# Antibody contacts on the Sm domain of yeast LSM12

The target is the Sm domain of LSM12 from Saccharomyces cerevisiae. The site, approached here by an antibody Fv, spans its C-terminal strand, nearby loops and the N-terminal helix.

Target: MSVSLEQTLGFRIKVTNVLDVVTEGRLYSFNSSNNTLTIQTTKKNQSPQNFKVIKCTFIKHLEVIGDK

Starting Fv: VH: QVQLVESGGGVVRPGRSLRLSCAASGFTFSFDRMNWVRQAPGKGLEWVAYIRPGTNIIYYRDSVKGRFTISRDDSKNTLYLQMNSLRTEDTAVYYCARKDFTISEDMDSVYYTNVWGLGTTVTVSS VL: DIVMTQSPLSLSVTPGEPASISCRSSQSRHYIIINNSLDWYLQKPGHSPQLLIYLAINRASGVPDRFSGSGSGTEYTLKISRVEAEDVGVYYCMQGLEFPYTFGQGTKLEIK

A model of the two together, with the target as the first chain:
């Protein structure tokens, strides 16, 4: 069984990059035109919101670690 | 030219300790991910330990955990493996190896660089 | 731990002929893999290992183009389009997906 990247939108994920650095947050968006993920690192209701944009060429893998 | 040179191997009895050193030259050591890999006589490669700079993320294979300690001294460009409570199954050639990557100018590619030392021999026998 | 299984473990090849080595992963986690973290090494007789292929498909600097890697997920292949005498040695795959990093058993390549 495989899960596509698009199926993980909105879920809490753990991203591991090629340097073994971990980023945790919600998968906010995936931009296929520039091959990036945007990870929301703050809680949904937090103000201000913080995001990280990660280029997919630097990612080894990701896994779902929690609910929407 | 990037170079890694191991030292500190030898012949010891079980239960004794050895400290391996890996001297690095030709690159800035503080940003490299470093590994120890070993090879028992006539056998394949076996990963032993890993250290990443900055956050000091460290991993060991289960069979050495609690006995071996990986460390580094960036001011001396040197990686260490302290090996305590040595067992006969620790007999091997020990390599240090650099694992790192370079990002292309267009930020679309990752180039992986890998350098191995010549190895230092550890023999544990009674 | 991820177990890497190579096939064949030994290979005897006539110079100029192709060779193929496979590596299968026992992967124990359900990751969405973005970049396959699978390396191929050659250890020539009497030498330290040297990197041939990284991230499953990329040739390391200075590696001849007769070497190529392919595969994804759990199945990976190293191919040598025309074997030369200098290709003799033991080939290892290694997964860098998760710790502990693990090597395949090795494949000894010899010339007939």
């Amino acid at each position: 069984m495989s899960v596509s990247l698009e199926q993980t939108l909105g879920f809490r994920i753990k991203v591991t990059n090629v340097l073994d650095v971990v980023t945790e947050g919600r998968l906010y968006s995936f931009n296929s035109s520039n091959n990036t993920l945007t990870i929301q690192t703050t809680k949904k209701n937090q103000s201000p919101q913080n995001f990280k944009v990660i280029k997919c060429t630097f990612i080894k893998h990701l896994e779902v670690i929690g609910d929407k | 030219q990037v170079q890694l040179v191991e030292s500190g191997g030898g012949v010891v009895r079980p239960g004794r300790s050895l400290r391996l050193s890996c001297a690095a030259s030709g690159f800035t050591f503080s940003f490299d991910r470093m590994n120890w890999v070993r090879q028992a006589p006539g056998k394949g490669l076996e990963w032993v330990a890993y250290i990443r700079p900055g956050t000091n993320i460290i991993y060991y294979r289960d069979s050495v955990k609690g006995r071996f300690t990986i460390s580094r001294d960036d001011s001396k460009n040197t990686l260490y493996l302290q090996m305590n409570s040595l067992r006969t199954e620790d007999t091997a050639v020990y390599y240090c190896a650099r694992k790192d990557f370079t990002i292309s100018e267009d930020m679309d590619s990752v180039y992986y660089t890998n350098v191995w030392g010549l190895g230092t021999t550890v023999t544990v026998s009674s | 731990d991820i177990v890497m299984t190579q096939s064949p473990l030994s290979l005897s090849v006539t110079p100029g002929e192709p060779a193929s080595i496979s590596c299968r992963s026992s992967q124990s986690r359900h990751y969405i893999i973005i970049n396959n973290s699978l390396d191929w090494y050659l250890q020539k007789p009497g030498h330290s290992p040297q990197l041939l292929i990284y991230l499953a498909i990329n040739r390391a600097s200075g590696v001849p183009d007769r070497f190529s890697g392919s595969g994804s997920g759990t199945e990976y292949t190293l191919k040598i389009s025309r074997v030369e005498a200098e290709d003799v040695g033991v080939y290892y795959c290694m997964q860098g997906l998760e710790f502990p990093y693990t090597f395949g058993q090795g494949t000894k390549l010899e010339i007939k």

All structures and binding outcomes here are computational estimates, and none has been measured. Numbering is sequential along each chain. Binder residues are marked VH or VL, and unmarked residues belong to the target.

Initially, CDR-L1 hydrogen-bonds along the target backbone from C56 to L62, while CDR-H3 covers V18, L19 and F58 and forms a salt bridge with K55. VH Y50 and VL Y101 hydrogen-bond to D20. Each variant is built on and compared with the template, meaning the best design so far, and its substitutions carry forward only if it becomes the new template.

## The V18–D20 patch and F58

The first variant combines VH F101V, VL G96N and VL F99H. VH F101 rests on V18 and L19, the VL G96 backbone hydrogen-bonds to K60, and VL F99 lies against D20. Computed against the starting design, the outcome is positive for binding, and this variant becomes the template. The valine keeps L19, the asparagine keeps the backbone bond, and the histidine has no stable contact. Taking a hydrophobic ring away from charged D20 may help, but no substitution is tested alone.

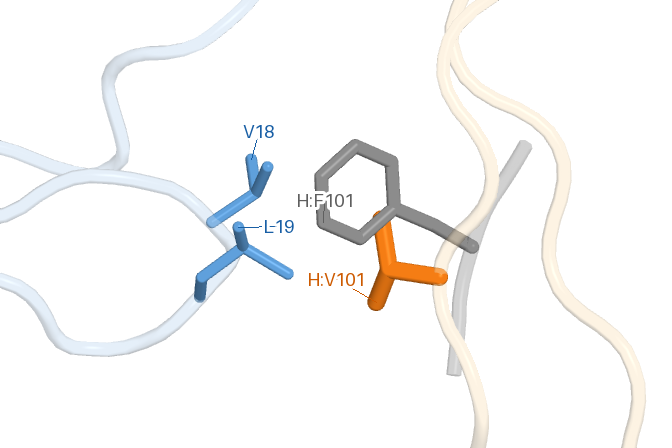
VH F101V beside V18 and L19, with the old side chain gray, the new one orange and target residues blue. Throughout, dashed lines are the polar contacts of just the one model drawn; some don't hold up in repeat predictions, and the text doesn't count them.

VH T102S and VH S109L alter CDR-H3, where the threonine has no stable contact and the serine only grazes F58. With these substitutions, the binder is predicted to bind about as strongly as the template. Neither new residue engages the target, which probably explains the result, although VL N35 loses its bond to the T57 backbone.

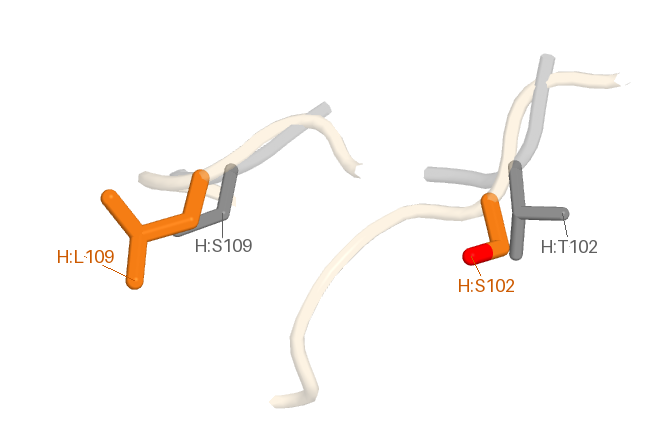
VH S109L and VH T102S, with no target residue near enough to draw.

## CDR-L1 and the C-terminal strand

VL H30R replaces a histidine that brushes L62 and E63. It comes with VL I32P, at an isoleucine that contacts V3 and L62 and pairs backbone to backbone with L62. In summary, the prediction is a probable setback. The arginine reaches V64, but the pose shifts, VL Y31 leaves H61 and E63, and VH Y50 loses D20. Proline has no amide hydrogen and restricts the backbone, which may explain why the L62 pairing disappears.

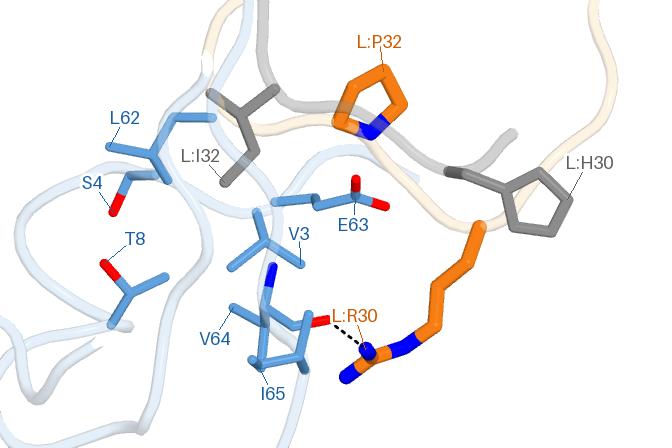
VL I32P and VL H30R near V3, L62, E63 and V64.

VH M107G removes a side chain that skims K55, T57 and F58, while VL Y31R replaces the ring lying on H61 and E63. For this variant, modelled association is on par with the template. The glycine backbone bonds to K55, and the arginine hydrogen-bonds to H61 and forms a salt bridge with E63. These polar contacts may simply compensate for the lost aromatic packing.

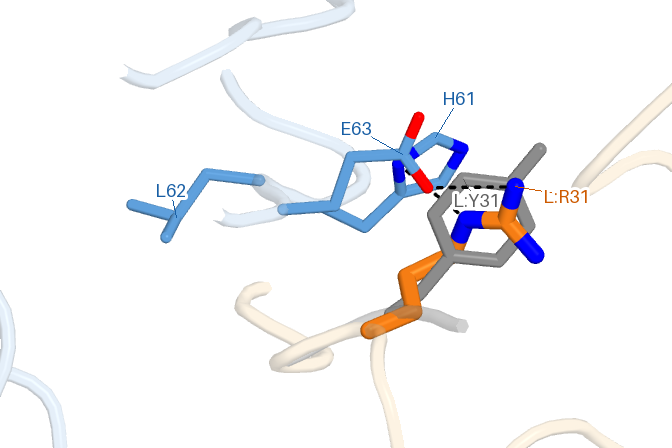
VL Y31R beside H61, L62 and E63.

VL I33H and VL I34S replace adjacent isoleucines. The first lightly touches K60 and H61, and the second sits against C56 and I59 while pairing with the K60 backbone. The computed outcome is strongly negative for binding. No reliable pose emerges, so new contacts cannot be assigned. Two polar replacements plausibly deprive the loop of hydrophobic support.

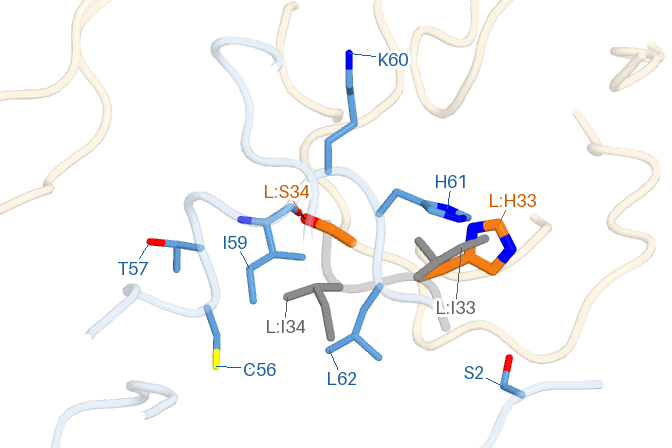
VL I34S and VL I33H near C56, I59, K60 and H61.

The next variant carries VL Y31S, VL I32F and VL L97Y. The old residues contact H61 and E63, V3 and L62, and H61, respectively. So changed, the binder is expected to bind less strongly. VL Y97 preserves the H61 contacts, but the serine hardly reaches the target, and the phenylalanine meets M1, H61 and E63 in a shifted pose. Backbone bonds from VL 32 to L62 and VL I34 to K60 disappear, perhaps because the ring fits poorly in the isoleucine's place.

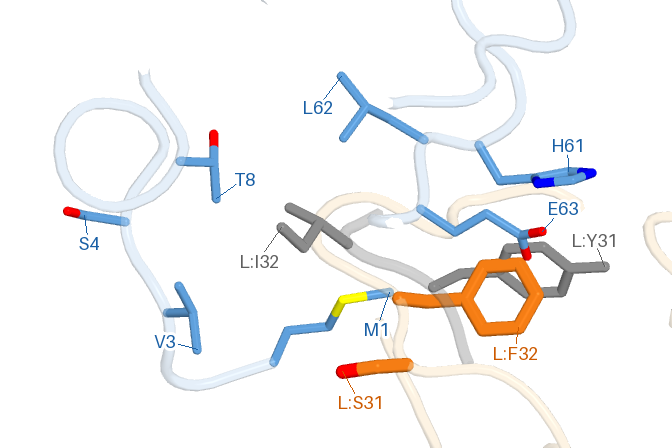
VL I32F and VL Y31S near M1, V3, H61, L62 and E63.

## The K55–K60 segment and the D20 flank

VH R52K and VL H30R change residues lying loosely by L19–V21 and L62–E63, respectively. They accompany VL N35S, where the asparagine side chain bonds to the backbone of C56, T57 and I59. The three amount to a predicted setback. The lysine bonds to the L19 backbone and the arginine forms a salt bridge with E63, while the serine keeps the bonds to C56 and I59 but misses T57. Serine may be too short to fill this turn, though its effect is not isolated.

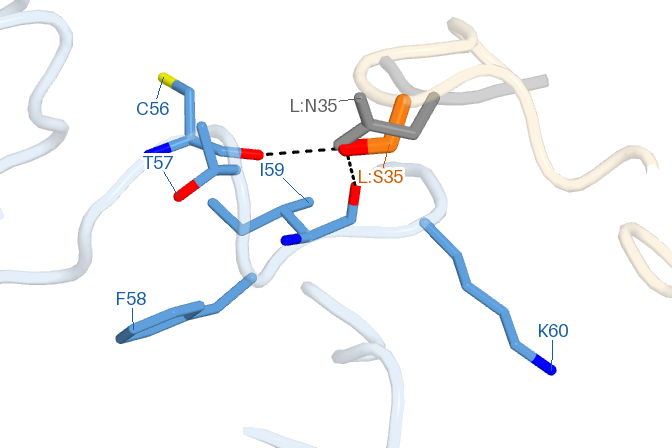
VL N35S against the target segment from C56 to K60.

VL N35M replaces the same hydrogen-bonding asparagine, alongside VL I33Q at the fringe of K60 and H61. For the binder carrying both, predicted association matches the template. The glutamine stays peripheral. The methionine lies against V18, F58, I59 and K60 and preserves the main-chain pairing, suggesting that nonpolar packing can stand in for the side-chain hydrogen bonds.

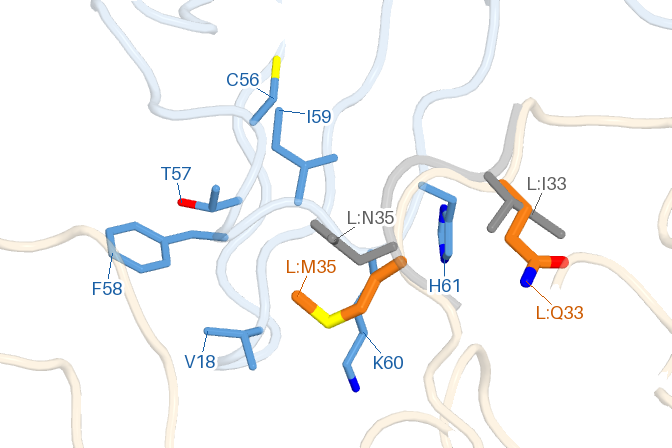
VL N35M and VL I33Q near V18, F58, I59, K60 and H61.

VH Y50H changes a hydrogen-bond partner of D20, and VH V110Y enlarges a residue resting on F58. Computed against the template, the pair is strongly negative for binding. The complex has no dependable pose to explain why. Histidine may fall short of D20, tyrosine may crowd F58, or both.

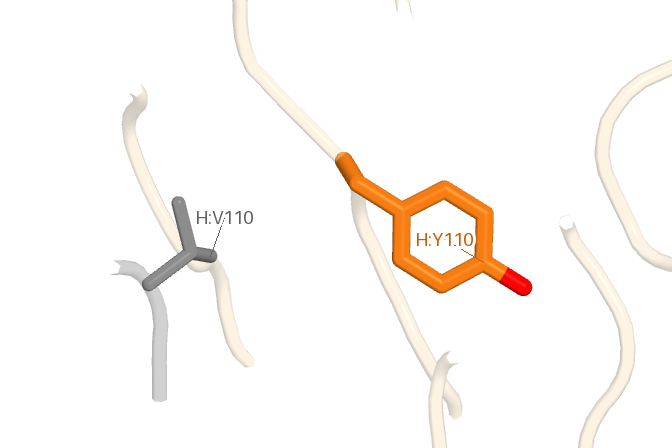
VH V110Y, with the old binder overlaid on the new pose and no target residue near enough to draw.

VH D108Q neutralizes the salt-bridge partner of K55. With it come VL I32M, at the contact with V3 and L62, and VL I33Q, at the edge of K60 and H61. This binder is predicted to bind about as strongly as the template. VH Q108 still hydrogen-bonds to K55, and the methionine extends over V3, S4 and L5 while keeping the L62 backbone bond. Both appear to do enough of their predecessors' work.

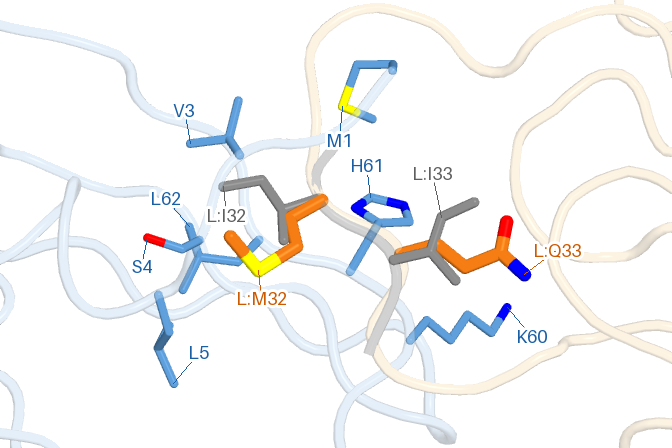
VL I32M and VL I33Q near V3, S4, L5, H61 and L62.

VH R33K, VH R52K and VH Y112G replace, in order, a contact with L19, a loose approach to L19–V21 and a glancing touch on V18. In summary, the modelled change is neutral. VH K33 forms a salt bridge with D20, and the two lysines bond to the backbone of V18 and L19. These gains may offset the loss of contacts from VL Y31 to E63 and VL Y101 to K60. The glycine makes no lasting contact.

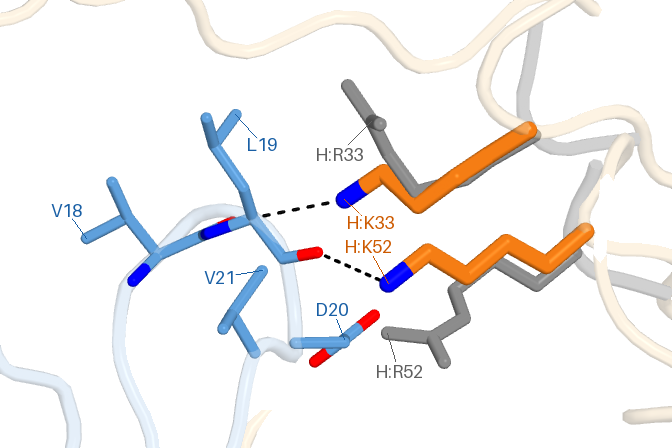
VH R52K and VH R33K beside V18, L19, D20 and V21.

VH D108M, VH V110M and VL I34L alter the K55 salt bridge, an F58 contact and the packing against C56 and I59, respectively. For this variant, predicted association is heavily disfavored relative to the template. No trustworthy pose is found. The lost charge and the altered side-chain shapes are all possible causes and cannot be separated here.

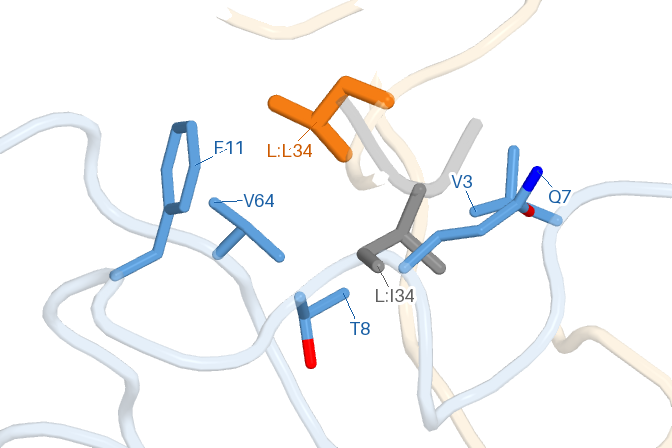
VL I34L, with the old binder overlaid on the new pose, near V3, Q7, T8, F11 and V64.

## The N-terminal helix and the edges of the site

VH Y111V changes a residue without stable target contact, and VL I32V trims the side chain lying on V3 and L62. The computed outcome is positive for binding, and the pair joins the template. VL V32 keeps the L62 backbone bond and touches V3, S4, L5 and L62, so the smaller branched residue may seat better by the helix. VH V111 remains off the target, though it could contribute through loop shape.

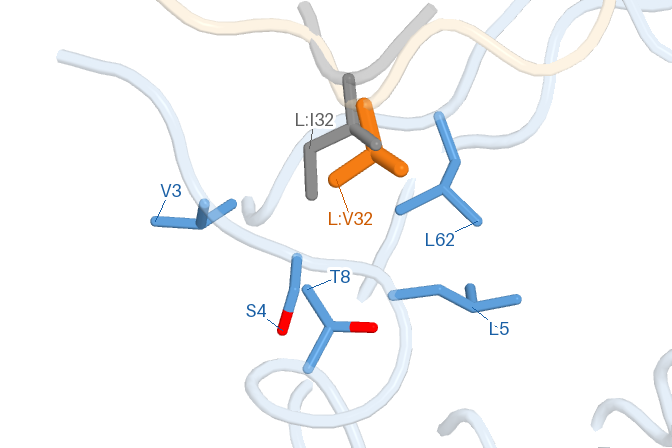
VL I32V among V3, S4, L5, T8 and L62.

VH R33K and VH R52K return, now with VH M107G. In this template VH R33 contacts L19 and forms a salt bridge with D20, VH R52 lies on D20 and V21, and VH M107 skims K55 and F58. With these substitutions, the binder is expected to bind less strongly. Both lysines keep D20 but give up L19 and V21, the glycine stays marginal, and VL Y101 loses its D20 bond. The lysines were tolerated earlier, so their effect may depend on the template or the accompanying substitution.

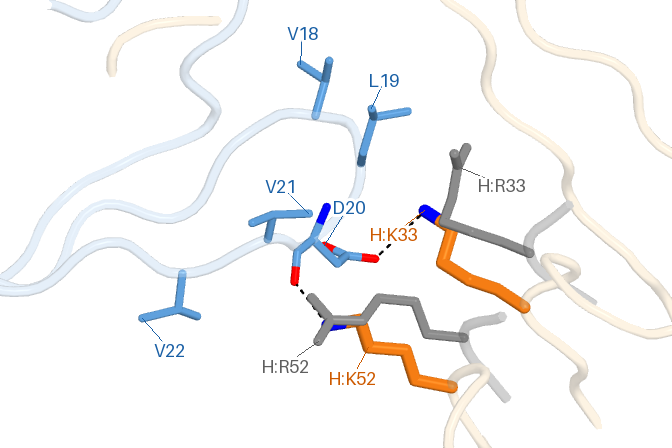
VH R52K and VH R33K along the target segment from V18 to V22.

VL Y31R replaces the ring on H61 and E63, while VL V32T puts a hydroxyl into the contact with V3–L5 and L62. The prediction sums up as a neutral change. The pose shifts, with the threonine turning to H61 and the arginine pairing with the V64 backbone. VH Y50 loses D20 as VH R52 gains a salt bridge to it. The new bonds seem to compensate for the old ones, including the L62 pairing.

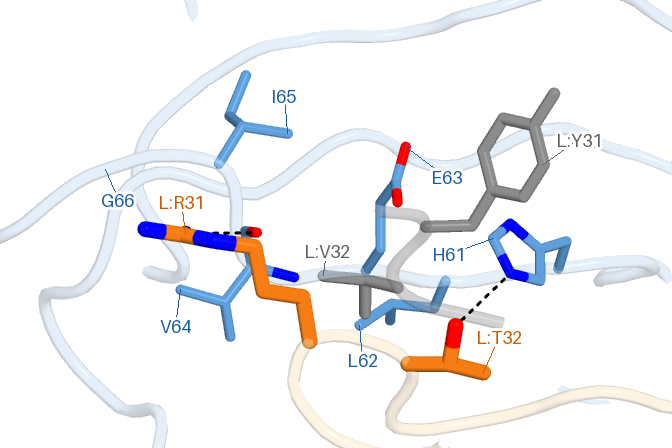
VL V32T and VL Y31R, with the old binder overlaid on the new pose, along H61 to G66.

## The surface around V18 and F58

VH R33W, VH V110R and VL Y31Q replace residues contacting L19 and D20, F58, and H61 and E63, respectively. For the binder carrying them, modelled association is disfavored relative to the template. The tryptophan covers V18 and L19 but cannot form the salt bridge, the arginine meets V18 and T57 instead of F58, and the glutamine moves to V3 and V64. The missing charge pair may contribute, as may a lost backbone bond between VL N35 and K60.

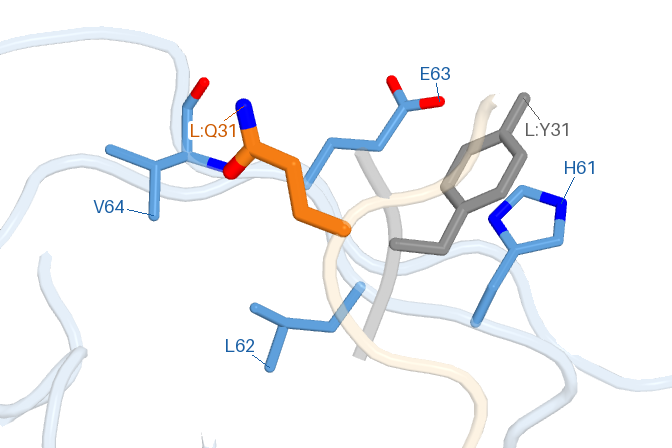
VL Y31Q beside H61, L62, E63 and V64.

VH V110M lengthens the residue on F58, and VL N35M replaces the asparagine bonded to the backbone of C56, T57 and I59. Computed against the template, the outcome is positive for binding, and both are carried forward. Both methionines contact V18 and F58, and VL M35 keeps its K60 backbone bond. VL V32 moves toward T8, and VL R29 gains a salt bridge with E63. Each methionine appeared earlier in a variant that brought no gain, so they may work by covering this hydrophobic patch together.

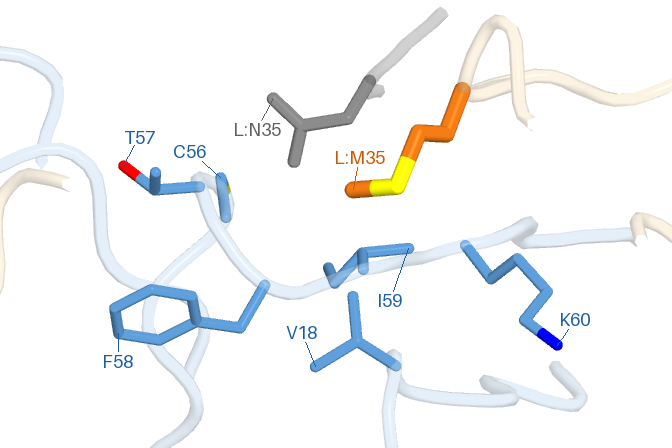
VL N35M beside V18 and the segment from C56 to K60.

VH M107G and VL N96D change residues whose backbones bond to K55 and K60, respectively, while VL M35S shortens the side chain on V18, F58 and K60. This binder is predicted to bind far less strongly. The serine and aspartate keep their backbone bonds to K60, but the VL 35 packing, the VH 107 bond and the VL R29 salt bridge are gone. Uncovering the hydrophobic patch is a likely contributor.

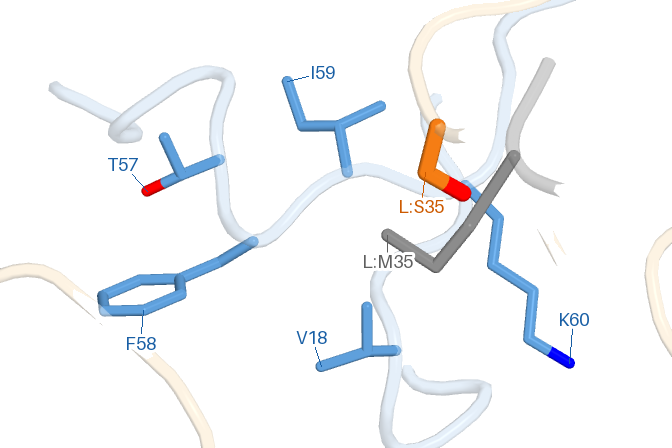
VL M35S near V18, T57, F58, I59 and K60.

## The whole interface

The best design carries VH F101V, VH V110M and VH Y111V with VL I32V, VL N35M, VL G96N and VL F99H. It is predicted to bind far better than the start, and its modelled interface is moderately confident.

Final Fv: VH: QVQLVESGGGVVRPGRSLRLSCAASGFTFSFDRMNWVRQAPGKGLEWVAYIRPGTNIIYYRDSVKGRFTISRDDSKNTLYLQMNSLRTEDTAVYYCARKDVTISEDMDSMVYTNVWGLGTTVTVSS VL: DIVMTQSPLSLSVTPGEPASISCRSSQSRHYVIIMNSLDWYLQKPGHSPQLLIYLAINRASGVPDRFSGSGSGTEYTLKISRVEAEDVGVYYCMQNLEHPYTFGQGTKLEIK

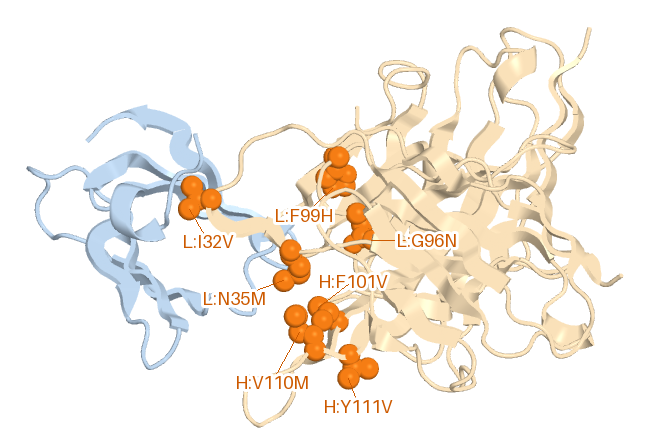
The final complex, with the target pale blue, the binder pale orange and side chains that differ from the start as orange spheres.

The predictions favor a CDR-L1 that pairs with the target backbone at K60 and L62 and supports that pairing with aliphatic side chains. These are a compact valine at VL 32 against L5, T8 and L62, an isoleucine at VL 33, and a methionine at VL 35 that shares V18 and F58 with VH M110. VH I103 adds cover on F58, and VL Y31 and VL L97 lie on H61. Around this core, the favored design gives the target's charges polar partners: VH R33, VH Y50 and VL Y101 for D20, VH D108 for K55, and VL R29 for E63.

The predictions disfavor variants with proline or phenylalanine at VL 32, serine at VL 35, tyrosine or arginine at VH 110, tryptophan at VH 33, methionine at VH 108, or the tested replacements of VL I34 and VH Y50. All of these come with other substitutions, so individual blame is uncertain. Extra hydrogen bonds and salt bridges often bring no predicted gain, and the best modelled design combines them with backbone pairing and well-fitted nonpolar packing.